Biochemist: The target is a DUF2693 domain-containing protein: MATNFKNQMRELMKQAWMLVKVYGFSMADAMKQAWQVLKLKAALKKGVVKFFYQKLNGEIRCTWGTLKEDLIPETKGTERKKNDSLITYYDNEKAAFRSFKIANLIKVG

The starting antibody Fv, numbered sequentially along each chain, is: VH: EVQLVESGGGLVQPGGSLRLSCAASGFTFSSSIMHWVRQAPGKGLEWVARIIPSSGSTRYADSVKGRFTISADTSKNTAYLQMNSLRAEDTAVYYCAKLMTEDGANAFDVWGQGTLVTVSS VL: DIQMTQSPSSLSASVGDRVTITCRASQDIDDDYNSNLAWYQQKPGKAPKLLIYWASTLQSGVPSRFSGSGSGTDFTLTISSLQPEDFATYYCQQTYELPWTFGQGTKVEIK

In silico complex, binder last:
């Protein structure tokens, strides 16, 4: 509990600071956003998850996405542009990978 | 080296059946996403079907739905395309292709050499 | 279904020429971060070869004379100095949603 909790809090604070510095969130809003992102990442590993985010064109996307290992293959990290400001997921409805900015996450569920 | 080798093409009459195979090597097949793409003689490329071997999830183009079945045998590192009720318009070179493993990329980085299917009376 | 339209259908060029091929999607094929467009090269009797993905990212092993640009619905493949091995047919492909569709192809021929 203590070690896993400390690691989760460390990642949460790291992400919240990124949201403040890069996207201009208040710290309160950044913490709320980072917590939603953490919940979404955990849920994506467990199955197909309904969630909403705003696209760059202003439209809201409602999507059913997953990163569960037995539903989609794990991607290679060697050439992957891993970026703490992005989530990459598999769109189960449209059958394609998608990437979106975590600052644009609206809600999970 | 990553390699895909198709086989099973040939000449068949309308209404007939063929089973194509796509033998894979040089990558973890059970962690891949496999596609079939066809090309009619002198024409462009047409997506046909996709399978995710780990889940068994399949998708089909409308033009082949109900007639073709894509499958995979992870113990043999092989994808298959069972083609039934073949029509003249199914005449094409059939390629298998692998989705690239780059995170968030939706493109085919490896293709087989293709196998010719000719449907003619 | 998303339709992909390439232009021109064919062109004649000399070694050393700059070649530009355009591709238009019938709807926006961007997700929030990436453009879902790939370019392939195909020589007679051979399978297609991936050149570019995410509209502008060069596949490993592909010469730097190939470049891609564009977003949304309008995309361009450029060959900055055409080489003898570049005479082939080029296809764009949207990978935004199934069925993944290809342009009709652009044949690049020797002048």
């Amino acid at each position: 509990m203590a070690t896993n909790f400390k690691n989760q809090m460390r990642e949460l604070m790291k992400q919240a600071w990124m949201l403040v510095k890069v996207y201009g969130f208040s710290m309160a809003d950044a913490m709320k956003q980072a917590w939603q992102v953490l919940k979404l990442k955990a849920a994506l590993k467990k199955g197909v998850v309904k969630f909403f985010y705003q696209k760059l064109n202003g439209e809201i996307r409602c999507t059913w996405g997953t990163l569960k290992e037995d539903l989609i293959p794990e991607t290679k990290g060697t050439e992957r542009k891993k970026n703490d400001s992005l989530i990459t997921y598999y769109d189960n409805e449209k059958a394609a990978f998608r990437s979106f900015k975590i600052a644009n996450l609206i809600k999970v569920g | 080296e990553v390699q895909l080798v198709e086989s099973g093409g040939g000449l068949v009459q309308p209404g007939g059946s063929l089973r194509l195979s796509c033998a894979a090597s040089g990558f973890t097949f059970s962690s891949s996403i496999m596609h079939w793409v066809r090309q009619a003689p002198g024409k462009g490329l047409e997506w046909v079907a996709r399978i995710i071997p780990s889940s068994g999830s399949t998708r089909y183009a409308d033009s082949v739905k109900g007639r073709f079945t894509i499958s995979a045998d992870t113990s043999k590192n092989t994808a298959y395309l069972q083609m039934n009720s073949l029509r003249a318009e199914d005449t094409a070179v059939y390629y298998c292709a692998k989705l690239m493993t780059e995170d968030g990329a939706n493109a085919f980085d490896v293709w087989g050499q293709g196998t010719l299917v000719t449907v003619s009376s | 279904d998303i339709q992909m339209t390439q232009s021109p259908s064919s062109l004649s060029a000399s070694v050393g020429d700059r070649v530009t091929i355009t591709c238009r999607a019938s709807q926006d094929i961007d997700d929030d971060y990436n453009s879902n467009l790939a370019w392939y090269q195909q020589k007679p009797g051979k399978a297609p070869k991936l050149l570019i993905y995410w509209a502008s990212t060069l596949q490993s092993g592909v010469p730097s004379r190939f470049s891609g640009s564009g977003s949304g619905t309008d995309f361009t493949l450029t060959i900055s100095s055409l080489q003898p091995e570049d005479f082939a047919t080029y296809y764009c492909q949207q990978t935004y949603e199934l069925p993944w569709t290809f342009g009709q192809g652009t044949k690049v021929e020797i002048k």

Structural biologist: Every structure and outcome here is computed, with nothing measured in a lab.

Biochemist: With H:I52Y and H:D103Y in the heavy chain, is the complex more or less stable?

Structural biologist: Much less stable, by prediction. H:Tyr52 spreads from the target's Ile72 across Asp70 to Pro73, and H:Tyr103 trades a hydrogen bond to Thr75 for packing. But H:Arg50 loses its bond to Tyr90 and H:Leu99 leaves Phe97, so the bulky rings may displace their neighbours.

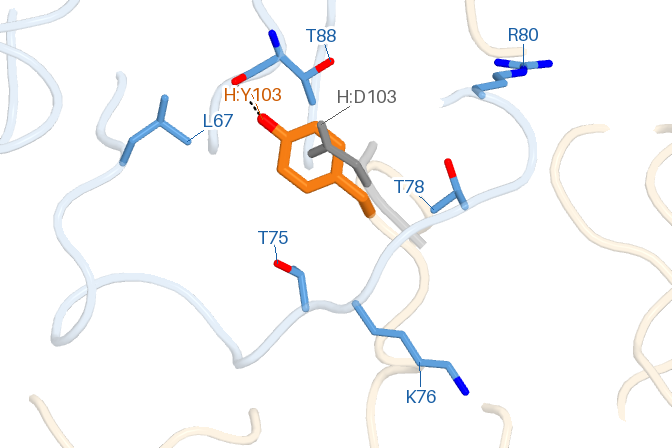
H:D103Y near Thr75, Thr78 and Thr88, with old side chains gray, new ones orange and the target's unprefixed residues blue. Throughout, dashed lines are the polar contacts of just the one model drawn; the description keeps to bonds found in a majority of the models.

Biochemist: Suppose we introduce H:S32K and, in the light chain, L:W100F. What happens to binding?

Structural biologist: Predicted binding increases, making this the parent. H:Lys32 only grazes Pro73, as serine did. L:Phe100 packs against Ala96, which tryptophan hardly reached; the smaller ring may fit better, though either mutation could be responsible.

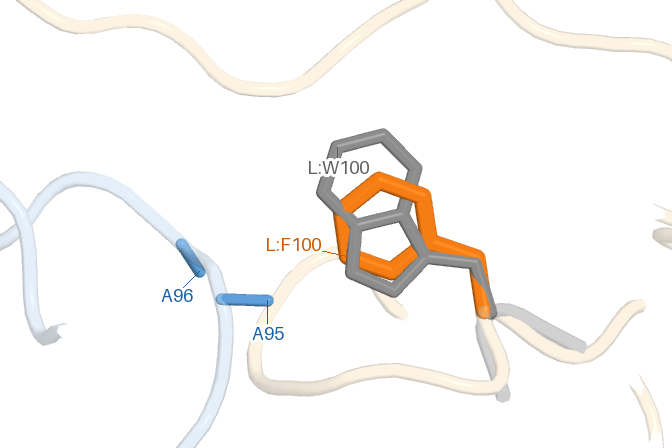
L:W100F beside Ala95 and Ala96.

Biochemist: Is the variant with H:R50A and L:D32T a stronger or weaker candidate?

Structural biologist: Far weaker, it seems, with no reliable pose predicted. Alanine cannot replace H:Arg50's hydrogen bond to Tyr90, and threonine may not reproduce L:Asp32's bonds to Asn104 and the backbone of Leu56 and Lys101.

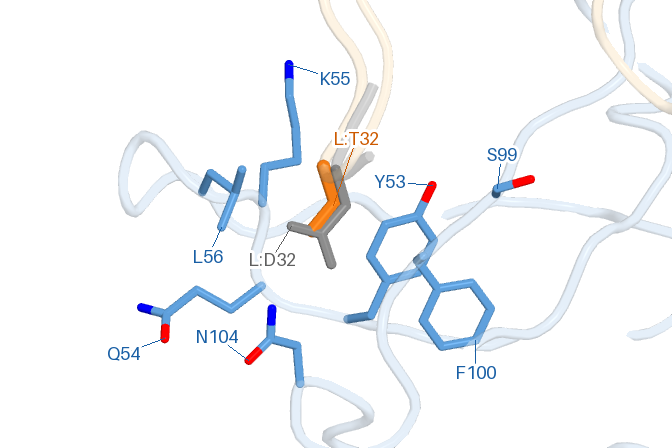
L:D32T laid onto the parent's pose, near Leu56, Phe100 and Asn104.

Biochemist: True or false: H:I33D with H:S55M boosts affinity.

Structural biologist: False; predicted affinity falls sharply. H:Ile33 packs against Pro73 and Phe97, whereas aspartate keeps only Pro73 and puts charge on a greasy patch, probably at a cost. H:Met55 touches Asp70 and Leu71 but loses serine's hydrogen bond to the Leu71 backbone.

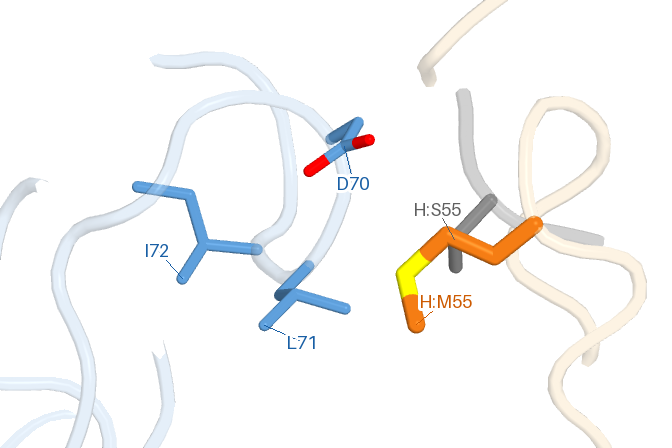
H:S55M beside Asp70, Leu71 and Ile72.

Biochemist: What do H:I52P, H:R59E and H:L99N do to the complex's stability?

Structural biologist: Predicted stability plunges, and the pose is uncertain. In the parent, H:Ile52 packs against Ile72 and Tyr90, H:Leu99 against Phe97, and H:Arg59 bonds to the backbone of Asn92 and Glu93. Glutamate cannot donate those bonds, asparagine is polar, and proline may distort CDR-H2.

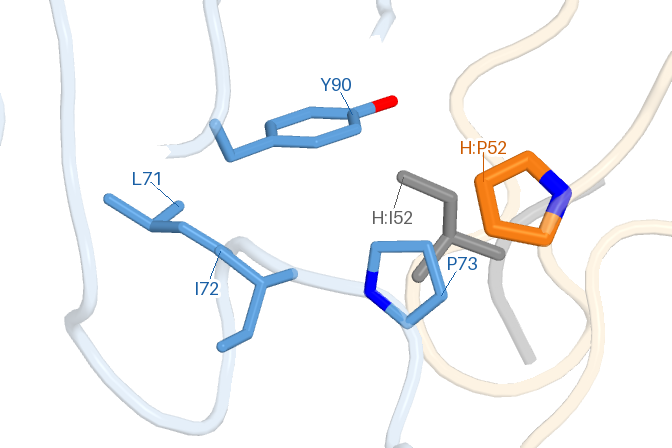
H:I52P near Ile72 and Tyr90.

Biochemist: How does binding respond to H:R50S, H:R59M and L:D30T?

Structural biologist: It decreases greatly in the prediction, leaving no dependable pose. Serine is probably too short to reach Tyr90, and methionine cannot replace H:Arg59's hydrogen bonds. L:Asp30 only brushes Lys55 and Arg61, so the missing arginines are likelier causes.

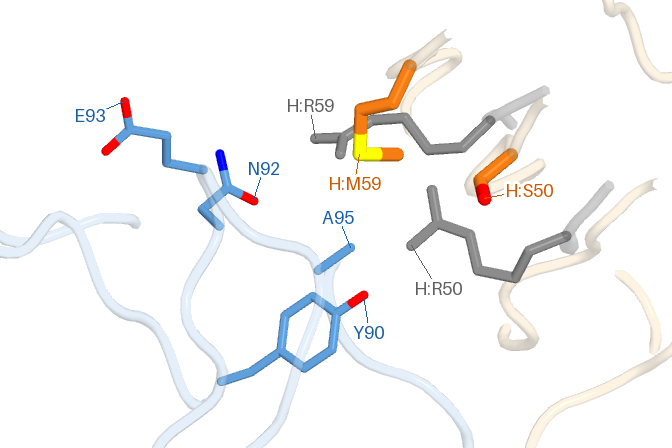
H:R59M and H:R50S near Tyr90, Asn92 and Glu93.

Biochemist: Do H:R50K and L:D31G make a stronger or weaker candidate?

Structural biologist: Weaker, the prediction suggests. H:Lys50 preserves the bond to Tyr90. However, L:Gly31 loses aspartate's hold on the Ser99 backbone, and neighbouring L:Asp32 releases Asn104, so CDR-L1 may loosen.

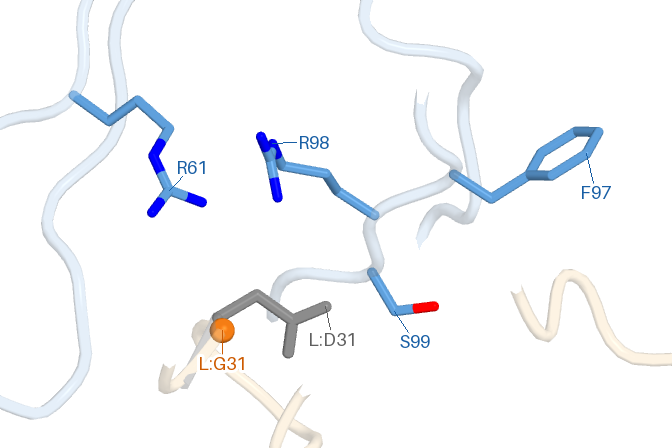
L:D31G near Arg98 and Ser99.

Biochemist: True or false: H:S57D plus H:T101V raises affinity.

Structural biologist: True, predicted affinity rises, and this becomes the parent. H:Thr101 skims Glu74 and Thr75, while valine, similarly shaped but nonpolar, packs against Pro73 and Phe97. Next door, H:Glu102 gains backbone bonds to Lys76 and Gly77. Neither residue at H:57 makes steady contact, so valine is the likelier contributor.

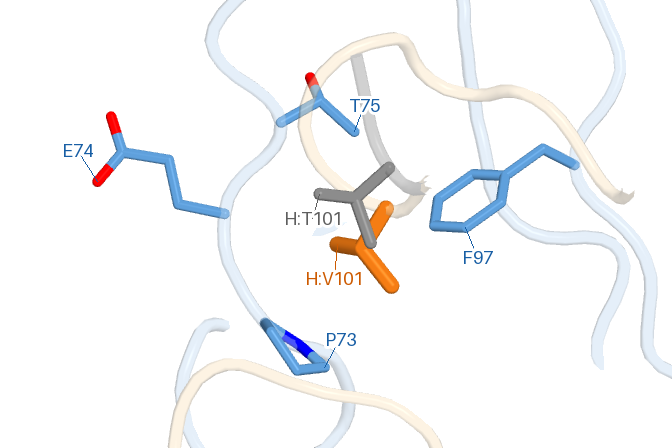
H:T101V beside Pro73 and Phe97.

Biochemist: Is the complex more or less stable with H:R50L, H:A105M and L:T95A?

Structural biologist: Far less stable, as modelled. All these positions touch the target only lightly, before and after, though H:Leu50 loses touch with Tyr90. Elsewhere, H:Leu99 leaves Phe97 and L:Tyr33 loses its backbone bond to Ser99. The direct contacts don't explain so large a drop.

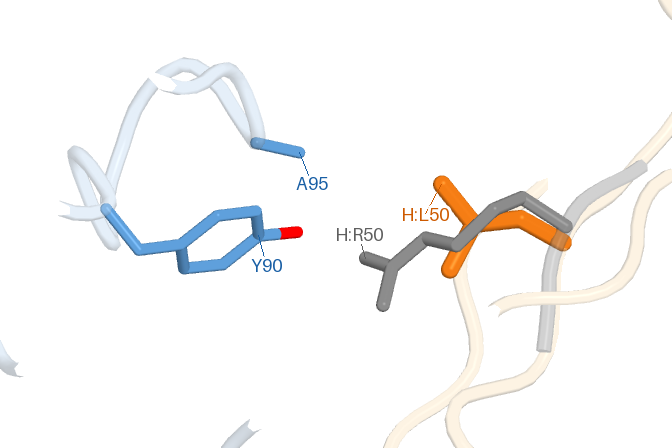
H:R50L near Tyr90 and Ala95.

Biochemist: What happens to binding with H:N106T and L:D32E?

Structural biologist: Predicted binding drops steeply. H:Asn106 packs against Ala96 and Phe97 and bonds to the Phe97 backbone; threonine scarcely reaches Phe97. L:Glu32 keeps the charge but loses the bonds to Leu56, Lys101 and Asn104, suggesting that length matters there.

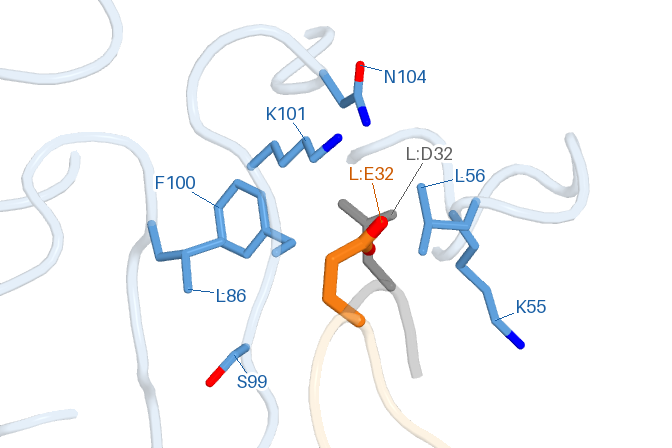
L:D32E near Leu56, Lys101 and Asn104.

Biochemist: Is the H:E102D and H:G104L variant a stronger or weaker candidate?

Structural biologist: Much weaker, computationally. H:Asp102 loses the backbone bonds to Lys76 and Gly77. H:Leu104 adds packing against Thr88 and Phe97, but H:Val101 comes off Phe97. A large side chain replacing glycine may reshape CDR-H3.

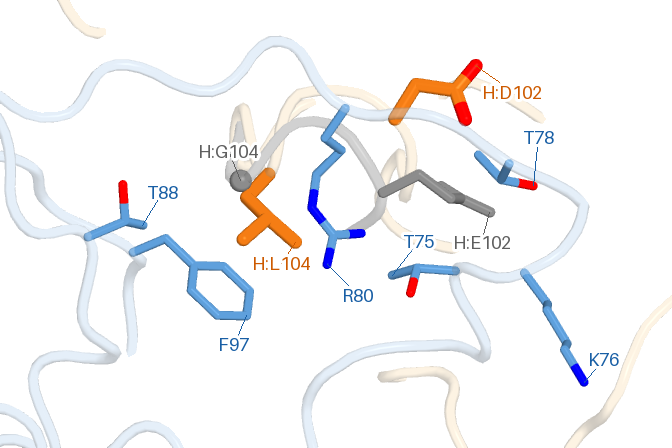
H:E102D and H:G104L near Lys76, Thr88 and Phe97.

Biochemist: True or false: L:N36D, L:L98W and L:F100Y together improve affinity.

Structural biologist: False; predicted affinity is far lower, without a trustworthy pose. L:Leu98 packs against Ala95 and shares a backbone bond with Lys94, where tryptophan may be too large. L:Asn36 and L:Phe100 make only glancing contacts in the parent, but their replacements could contribute.

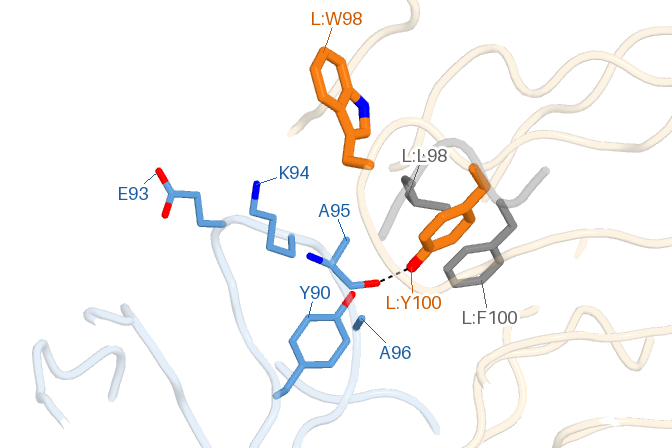
L:L98W and L:F100Y near Lys94, Ala95 and Ala96.

Biochemist: Do H:V101T and H:N106S leave the complex more or less stable?

Structural biologist: Considerably less stable, by prediction. Restoring threonine keeps Phe97 but gives up Pro73. H:Ser106 retains the bond to the Phe97 backbone without packing against that residue, and H:Ile33 slips off Ile72 and Pro73. The hydrophobic cluster appears to loosen.

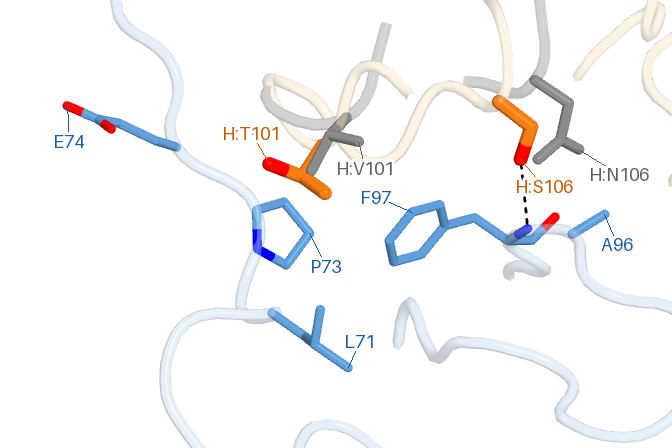
H:V101T and H:N106S near Pro73, Ala96 and Phe97.

Biochemist: Suppose we add H:D103R, H:D109G and L:Y33N. What does binding do?

Structural biologist: Predicted binding increases, and all are carried forward. H:Asp103 sits near the like-charged Glu79, whereas arginine forms a salt bridge with Glu69. Position H:109 makes no steady contact either way, and L:Asn33 keeps Leu86 but loses Ser99. CDR-H1 also gains contacts with Asp70 and Glu74. Charge reversal plausibly helps, though it isn't isolated.

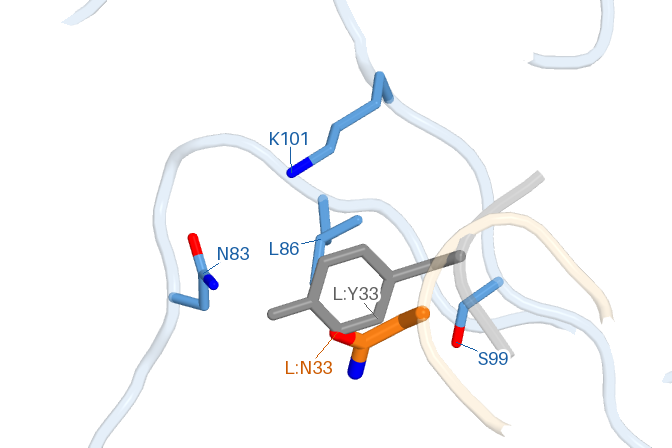
L:Y33N near Leu86 and Ser99.

Biochemist: Stronger or weaker with H:R59K, H:G104V and L:N36S?

Structural biologist: Weaker, as predicted. H:Lys59 swaps arginine's backbone bonds to Asn92 and Glu93 for a salt bridge with Glu93. H:Val104 packs against Phe97, while L:Ser36 loses a faint contact there. Meanwhile H:Ser30, H:Ser31 and H:Lys32 lose backbone bonds to Glu74, which may outweigh the gains.

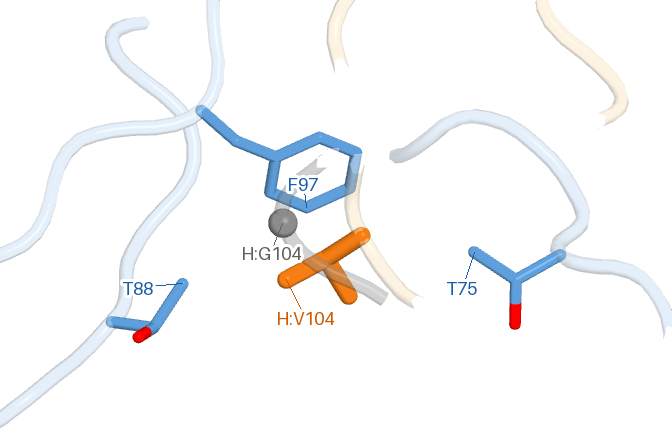
H:G104V near Thr88 and Phe97.

Biochemist: Which design is best overall?

Structural biologist: The one carrying H:S32K, H:S57D, H:T101V, H:D103R, H:D109G, L:Y33N and L:W100F. It is predicted to bind far better than the start, with a confidently modelled interface: VH: EVQLVESGGGLVQPGGSLRLSCAASGFTFSSKIMHWVRQAPGKGLEWVARIIPSSGDTRYADSVKGRFTISADTSKNTAYLQMNSLRAEDTAVYYCAKLMVERGANAFGVWGQGTLVTVSS VL: DIQMTQSPSSLSASVGDRVTITCRASQDIDDDNNSNLAWYQQKPGKAPKLLIYWASTLQSGVPSRFSGSGSGTDFTLTISSLQPEDFATYYCQQTYELPFTFGQGTKVEIK

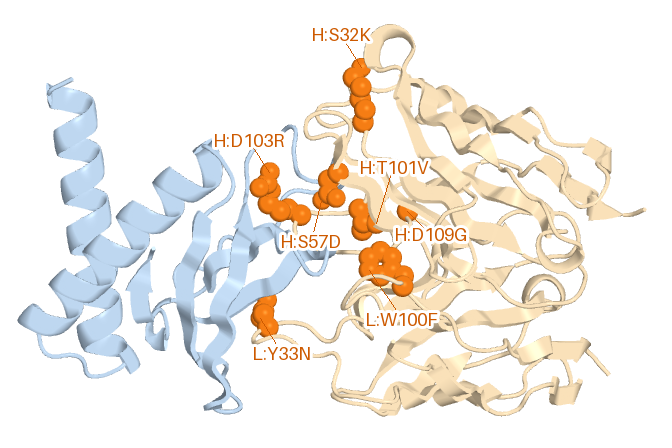
The final complex, with the target pale blue, the binder pale orange and the changed side chains as orange spheres.

Biochemist: So what does this target want from a binder?

Structural biologist: Mutations always came in groups, so individual preferences are inferences. The predictions favor compact hydrophobic side chains at H:33, H:52, H:99 and H:101, facing the Leu71 to Lys76 loop, with H:Asn106 against Phe97. That loop's acidic residues suit positive partners: H:Arg103 for Glu69 and H:Lys98 for Glu74, which CDR-H1 also hydrogen-bonds. H:Glu102 holds Lys76 and Arg80, while H:Arg50 and H:Arg59 reach Tyr90 and the backbone of Asn92 and Glu93.

In the light chain, they favor short acidic L:Asp31 and L:Asp32 bonding to the backbone around Ser99 and Lys101, with L:Tyr96, L:Glu97 and L:Leu98 along Lys94 to Arg98. They disfavor replacing H:Arg50 or H:Arg59, putting charge at H:33, lengthening L:Asp32, and adding bulk at H:52, H:Gly104 or L:Leu98. Extra packing repeatedly fails to help when existing hydrogen bonds are lost.